Client: My target is a DUF2507 domain-containing protein from Marinilactibacillus: MAEELPKNASLDAILLLRDQLLENLLGEEIDDILYWAGKELARQKHAHSVNDLPAMFDLFSFGTLTLENQRKHKLEYRLTGEVVEERLNHHSSASFALETGYLAQQLQVIDQIYTEAIYEVKVRKKEVWITVQSDPKEPLS

My starting design is a 63-residue minibinder: QKKRSEKEQAIFEVLLVIARAVKRALKPRFKSRGPPAGPGDDTRKILSELEEFEKALERALAQ

Predicted complex (target, then binder):
């Protein structure tokens, strides 16, 4: 007795892939693997400038990306919107490592500075914060 | 004949890229690690399910 097709097919495809299938596949390694996969996605779907990133996040249904704080080598982004809220409503421990790796890789290529990122979920607010750290003293690979 | 919306089309294309990127990221890990894990961690079955999802997306996008 399967309740099969939800009415919002694109959101349900996201939930099925990201929060059910990939969660089951990747288990405890989900953040490491998805971070790497986000960097692969960035290599295939280039942003040409920092200003393109919010539109790309919307296109990929990652959510609404806003830059909240900026320091010389540290950026703090906030990720919000309907997709983020729905994923957290269905799975409070949903992984956002894919988005994090995508952002880190895009900024590394755009800025030509070694860049990594981490994320933190604010479950009550239904938002995600991504901290991007760059280090011009590290060689790019 | 009317297809899915243009937004749904774009989302399915992005999901396909994500599925392929995850599959590529997983292949070296499966070669170097082998411990079976709990009930949700049968790597051969799980990789097969990801490949079935990928194929379903490809079929949908080909229409």
């Amino acid at each position: 007795m399967a309740e099969e097709l939800p009415k919002n097919a694109s959101l349900d495809a996201i939930l099925l892939l990201r929060d059910q299938l990939l969660e089951n596949l990747l288990g405890e390694e989900i953040d490491d693997i998805l971070y790497w996969a986000g960097k692969e996605l960035a290599r295939q779907k280039h942003a040409h400038s920092v200003n393109d990133l919010p539109a790309m996040f919307d296109l990929f249904s990652f959510g609404t990306l806003t830059l909240e704080n900026q320091r010389k080598h540290k950026l703090e982004y906030r990720l919000t919107g309907e997709v983020v809220e729905e994923r957290l409503n269905h799975h409070s421990s949903a992984s956002f490592a894919l988005e994090t790796g995508y952002l880190a890789q895009q900024l590394q290529v755009i800025d030509q500075i070694y860049t990594e990122a981490i994320y933190e979920v604010k479950v009550r607010k239904k938002e995600v914060w991504i901290t991007v750290q760059s280090d011009p003293k590290e060689p790019l690979s | 004949q009317k297809k899915r919306s243009e937004k749904e089309q774009a989302i399915f294309e992005v999901l396909l890229v994500i599925a392929r990127a995850v599959k590529r990221a997983l292949k070296p890990r499966f070669k170097s690690r082998g411990p079976p894990a709990g009930p949700g961690d049968d790597t051969r079955k799980i990789l097969s399910e990801l490949e079935e999802f990928e194929k379903a997306l490809e079929r949908a996008l080909a229409q």

How does it sit?

Consultant: Its first helix lays Ile11, Val14, Leu15, Ile18, Val22 and Leu26 along a hydrophobic surface that includes target Ile14, Leu17, Leu22, Leu26 and Phe60. Binder Arg24 and Arg29 form salt bridges with target Glu40 and Glu29. From the second helix, Ile46 meets target Leu25, and Phe53 meets target Leu16, Leu17 and Leu21. All structures and binding outcomes here are computed, not measured.

Client: I need a binder at least as good as this baseline. Does Glu8→Pro + Arg29→Pro clear that bar?

Consultant: Yes, it is predicted to match it. Glu8 only grazes target Ala9 and Ser10, while Arg29 engages target Glu29 and Ile33. Neither proline keeps a lasting contact, so those interactions seem dispensable. A tie leaves the baseline unchanged.

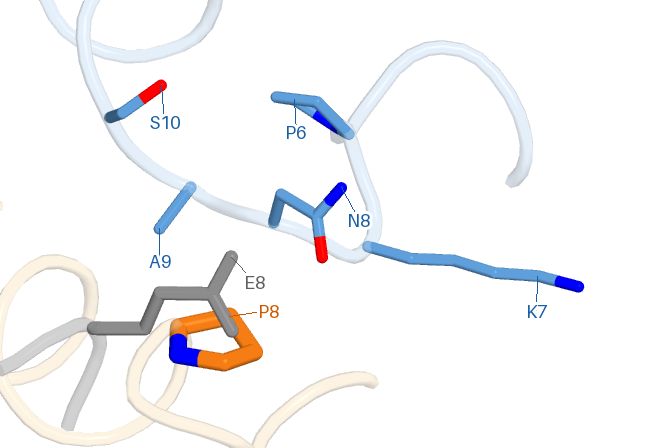
Glu8→Pro near target Ala9 and Ser10, with the old side chain gray, the new one orange and target residues blue. Each close-up shows one of several predicted models, with close polar atoms joined by dashes; the text goes by what most predictions agree on, which may be fewer bonds.

Client: Does Ile18→Tyr + Leu26→Tyr hurt binding?

Consultant: Yes, predicted binding suffers. Ile18 normally rests against target Leu17 and Leu98, and binder Leu26 against target Leu26 and Ile33. Tyrosines might crowd these patches, but the variant cannot be placed reliably, so that is conjecture.

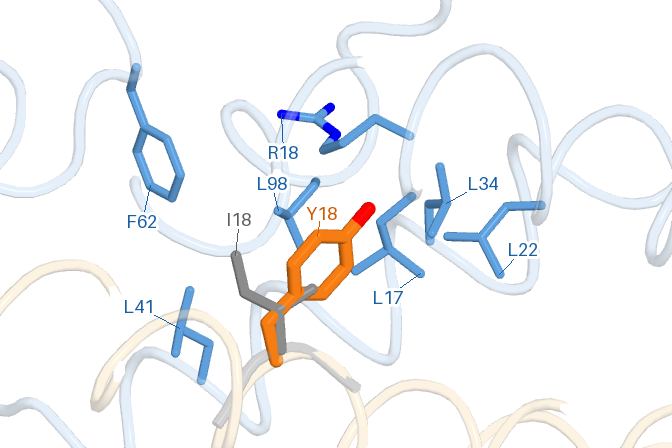
Ile18→Tyr with target Leu17, Arg18 and Leu98.

Client: True or false: Ala10→Ile + Arg29→Gln binds less tightly than the baseline.

Consultant: False; modelled binding is roughly equal. Ile10 reaches target Leu59 and Phe60, where alanine only brushes Leu59. Gln29 replaces the salt bridge to target Glu29 with a hydrogen bond, and binder Ala25 loses target Trp36. Gains and losses may cancel.

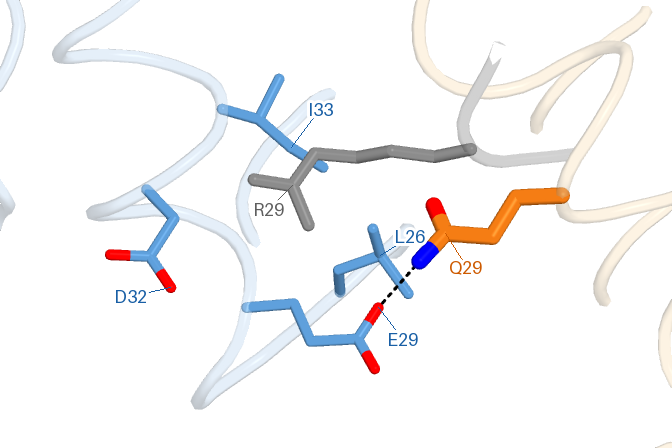
Arg29→Gln with target Glu29 and Ile33.

Client: Is Ile11→Val at least as good as the baseline?

Consultant: Yes, it is predicted to surpass it by far. Valine keeps target Ser10 and Ile14 and adds Phe60. Binder Lys7 also settles against target Leu59 and Ser61, and binder Ala10 against target Phe60. Removing one carbon probably lets this end of the helix seat more closely. This becomes the baseline.

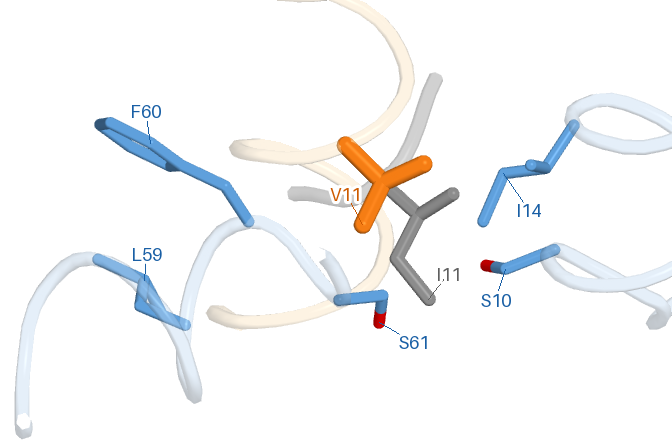
Ile11→Val with target Ser10, Ile14 and Phe60.

Client: Does Val11→Ala hurt binding?

Consultant: Yes, predicted binding drops sharply. Alanine loses target Ile14 and Phe60 and only skims Ser10, while binder Lys7 loses its hydrogen bond to the target's Asp58 backbone. Valine appears to fill a space that alanine leaves empty and isoleucine overfills.

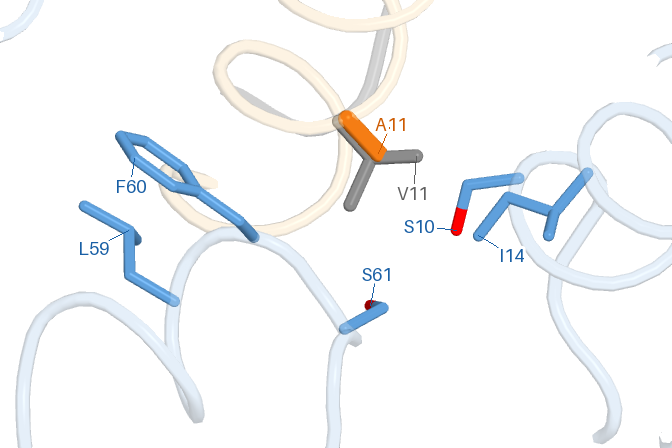
Val11→Ala with target Ser10, Ile14 and Phe60.

Client: True or false: Lys7→His + Arg29→Gln weakens binding.

Consultant: False; the prediction is about level. Histidine trades lysine's salt bridge and hydrogen bond with target Asp58 for hydrogen bonds to target Ser61 and the Leu59 backbone, plausibly a fair exchange. Gln29 has no stable partner here.

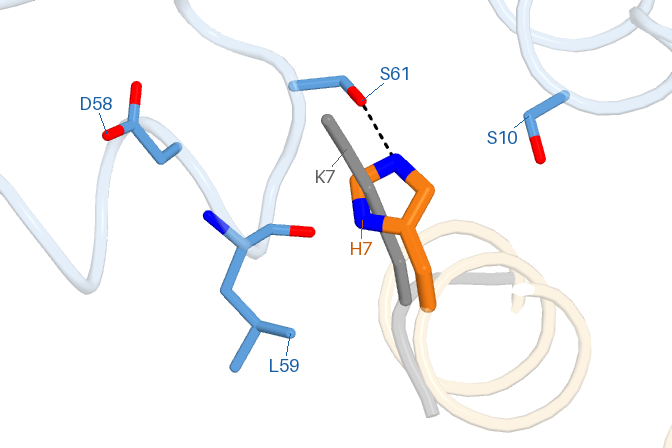
Lys7→His with target Asp58, Leu59 and Ser61.

Client: Does Glu6→Pro + Phe53→Ala meet the baseline's standard?

Consultant: No, it is predicted to fall far short. Position 6 grazes target Leu59 either way, but Ala53 gives up the ring's contacts with target Ala13, Leu16, Leu17 and Leu21. That lost packing is the likelier cause, although proline could also disturb the first helix.

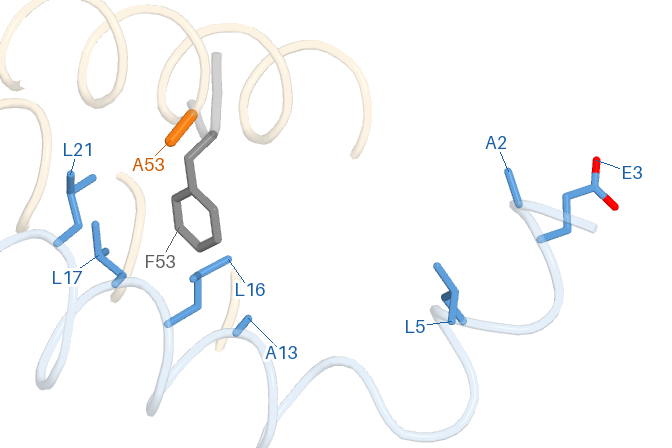
Phe53→Ala with target Ala13, Leu16, Leu17 and Leu21.

Client: Does Val22→Ile hurt?

Consultant: Yes, computed binding is weaker. Valine sits among target Leu22, Leu26 and Ile33; isoleucine keeps Leu22 but exchanges the others for Leu34. Binder Leu26 and Leu47 lose contacts too, suggesting that the extra bulk unsettles neighboring packing.

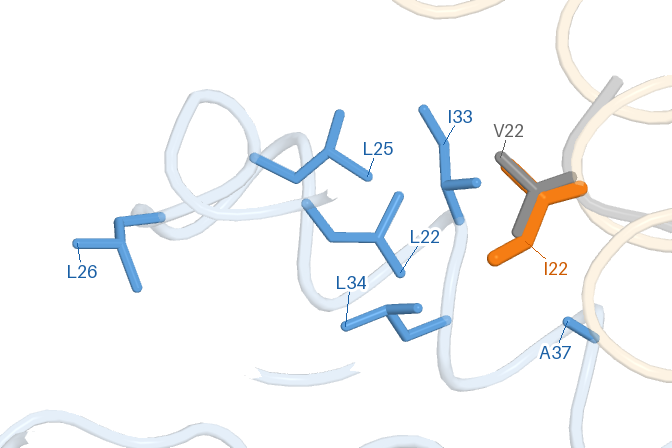
Val22→Ile with target Leu22, Leu26, Ile33 and Leu34.

Client: True or false: Arg29→Leu binds less tightly than the baseline.

Consultant: False; expected binding is similar. Leucine keeps neither the salt bridge to target Glu29 nor the contact with target Ile33. Salt bridges at an interface's edge compete with water, which may explain why this one matters so little.

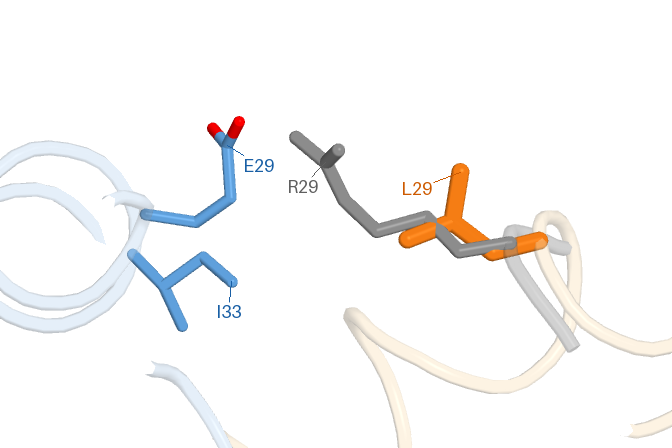
Arg29→Leu with target Glu29 and Ile33.

Client: Does Leu15→Phe + Ala21→Gly clear the bar?

Consultant: No, it misses widely in the prediction. In the baseline, Leu15 nestles against target Ala13, Ile14 and Leu17, and Ala21 against target Ala37. Phenylalanine may be too bulky and glycine may loosen the helix, but there is no dependable arrangement to inspect.

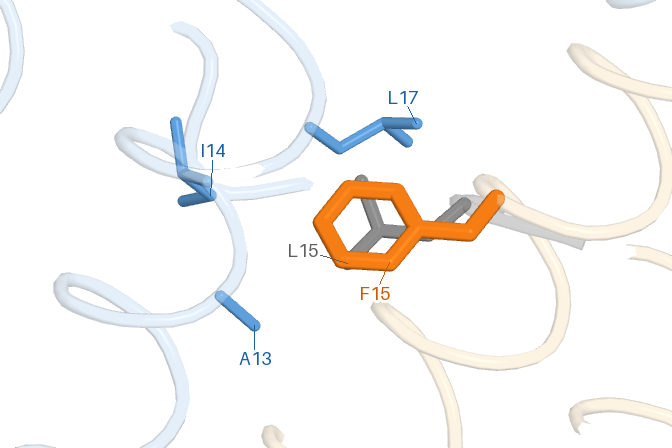
Leu15→Phe with target Ala13, Ile14 and Leu17.

Client: Does Gln1→Pro + Phe53→Ala harm binding?

Consultant: Yes, the predicted loss is large. Position 1, in a loop, stays off the target, while Ala53 retains only glancing contact with target Leu17 and Leu21. Binder Phe12, Glu49 and Leu50 gain contacts without compensating. Both trials with Ala53 point toward the missing ring.

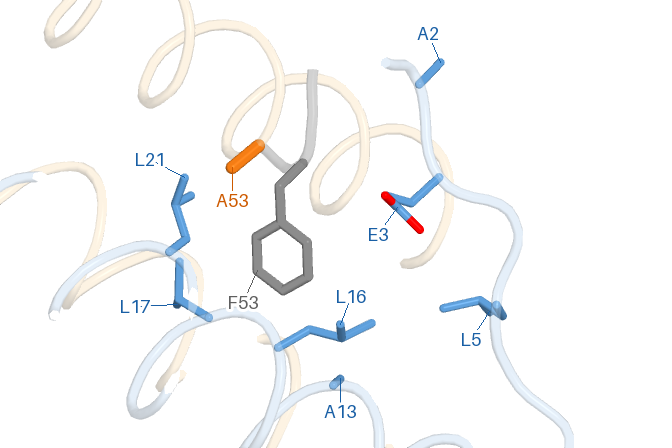
Phe53→Ala with target Leu16, Leu17 and Leu21.

Client: True or false: Glu8→Asp + Ile18→Arg loosens binding.

Consultant: True, it is predicted to bind far less tightly. Glu8 is peripheral, so suspicion falls on replacing Ile18, beside target Leu17 and Leu98, with a long cation near target Arg18. The variant's placement is too uncertain to confirm repulsion.

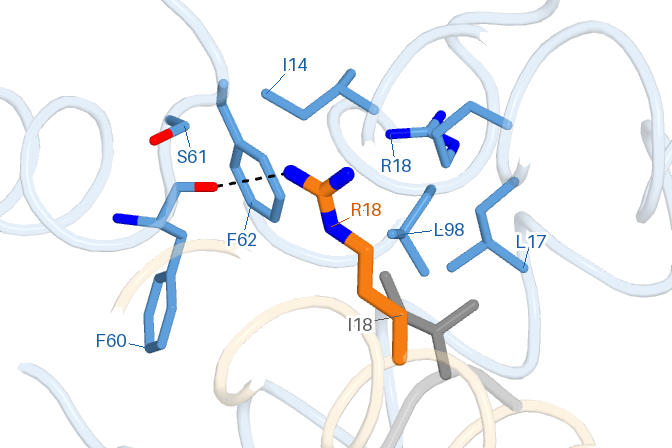
Ile18→Arg with target Leu17, Arg18 and Leu98.

Client: Is Ile18→Glu + Val22→Ala at least the baseline's equal?

Consultant: Yes, the predictions match. Glu18 loses target Leu17 but keeps Leu98, reaches Leu22 and Leu34, and forms a salt bridge with target Arg18. That partner may make a charge tolerable among leucines. Ala22 keeps target Leu22 and Leu26 but loses Ile33.

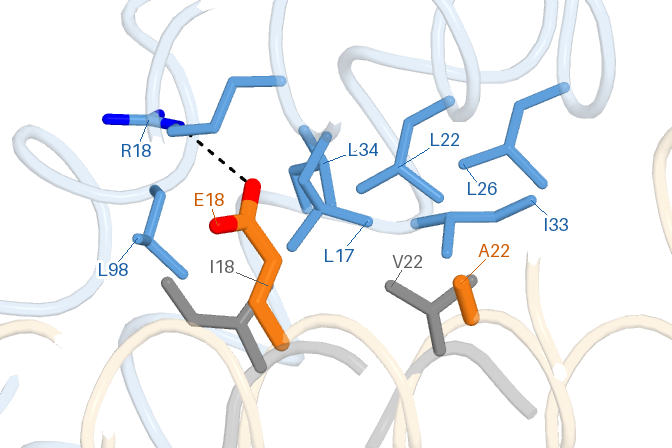
Ile18→Glu + Val22→Ala with target Arg18, Leu22, Leu26 and Leu98.

Client: Does Lys7→Leu + Ile18→Leu hurt binding?

Consultant: Yes, modelled binding is much weaker. Leu7 cannot reproduce lysine's polar bonds to target Asp58, and Leu18 changes the branching beside target Leu17 and Leu98. Either could matter, and no trustworthy structure emerges to distinguish them.

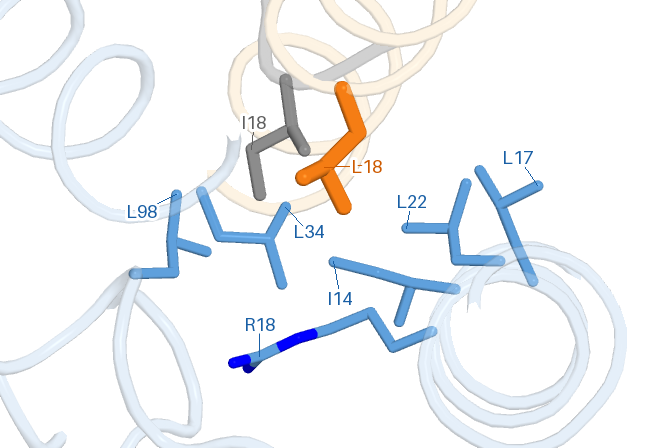
Ile18→Leu with target Leu17 and Leu98.

Client: True or false: Val17→Ile + Phe53→Tyr binds less tightly than the baseline.

Consultant: False; it is predicted to bind more tightly. Ile17 keeps target Leu41 and Gln44 and adds Lys45. Tyr53 preserves the ring's packing and adds a hydrogen bond to the backbone of target Ala13. Either or both may contribute, and both join Val11 in the new baseline.

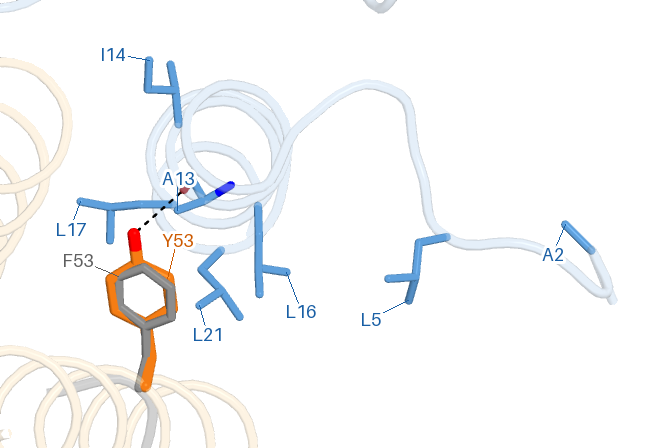
Phe53→Tyr with target Ala13, Leu16, Leu17 and Leu21.

Client: Does Val11→Ala + Val22→Ala reach that standard?

Consultant: No, its predicted binding falls far below it. Ala11 keeps only target Ile14, and Ala22 only target Leu26. The binder shifts, and its Lys7 loses the hydrogen bond to target Asp58. Since Val11→Ala is damaging alone, it could explain much of this.

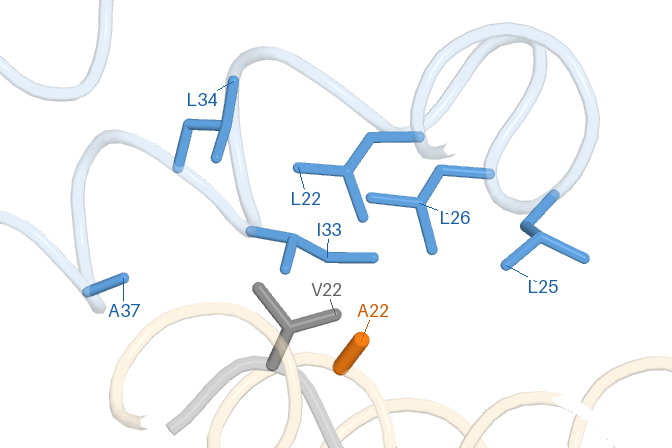
Val22→Ala with target Leu22, Leu26 and Ile33.

Client: Does Leu26→Phe hurt?

Consultant: No, computed binding is essentially unchanged. Both side chains lie against target Leu25 and Leu26, so the ring seems to find room but no new partner.

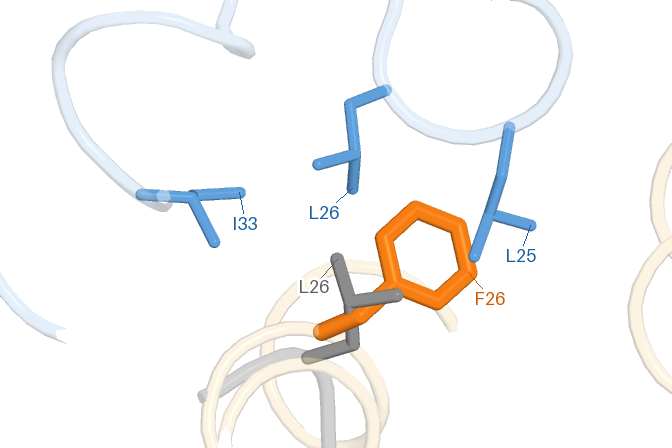
Binder Leu26→Phe with target Leu25, Leu26 and Ile33.

Client: True or false: Ile18→Thr + Ala25→Ile weakens binding.

Consultant: False; predicted binding is comparable. Threonine, branched like isoleucine, retains target Leu17 and Leu98. Ile25 adds target Ile33 and Ala37 to alanine's contact with Trp36. The substitutions may each be neutral or may offset one another.

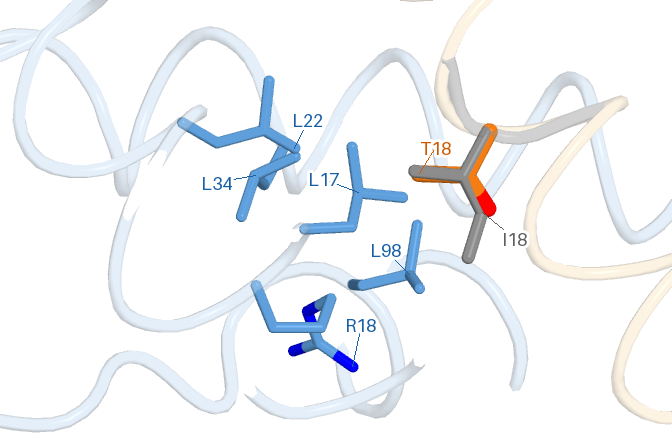
Ile18→Thr with target Leu17 and Leu98.

Client: Does Lys7→His alone clear the bar?

Consultant: Yes, it is expected to match the baseline. Histidine again exchanges the bonds to target Asp58 for hydrogen bonds to target Ser61 and the Leu59 backbone. Either polar arrangement seems to serve, and lysine stays.

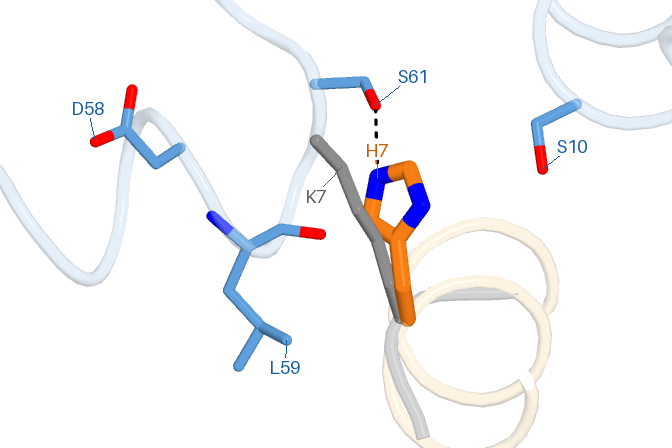
Lys7→His with target Asp58, Leu59 and Ser61.

Client: Which design is best overall?

Consultant: The one carrying Ile11→Val + Val17→Ile + Phe53→Tyr, with a confidently modelled interface and far better predicted binding than the start: QKKRSEKEQAVFEVLLIIARAVKRALKPRFKSRGPPAGPGDDTRKILSELEEYEKALERALAQ

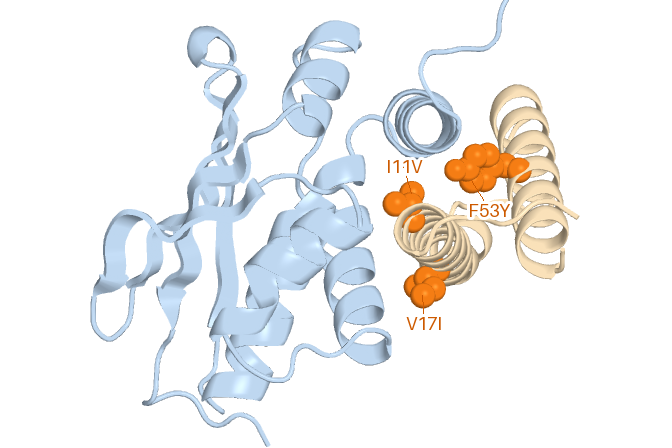
The whole final complex, with the target pale blue, the binder pale orange and the side chains from Ile11→Val + Val17→Ile + Phe53→Tyr as orange spheres.

Client: What does this target want from a binder?

Consultant: The predictions favor a closely fitted hydrophobic face on the first helix, backed by an aromatic ring on the second. The clearest preference is valine at binder position 11, against target Ile14 and Phe60. Position 53 appears to need its ring against target Leu16, Leu17 and Leu21, with tyrosine favored when paired with Ile17. Val14, Leu15, Ile18 and Val22 complete the binder's central contacts.

Position 18 also accepts glutamate alongside Ala22, or threonine alongside Ile25. Position 7 takes lysine or histidine for hydrogen bonding, position 26 takes leucine or phenylalanine, and the salt bridge from position 29 looks optional.

The predictions argue against alanine at 11 or 53 and isoleucine at 11 or 22. They also suggest caution with tyrosine, arginine or leucine at 18, and with Leu15→Phe + Ala21→Gly, though those warnings rest on paired substitutions whose separate effects are unknown.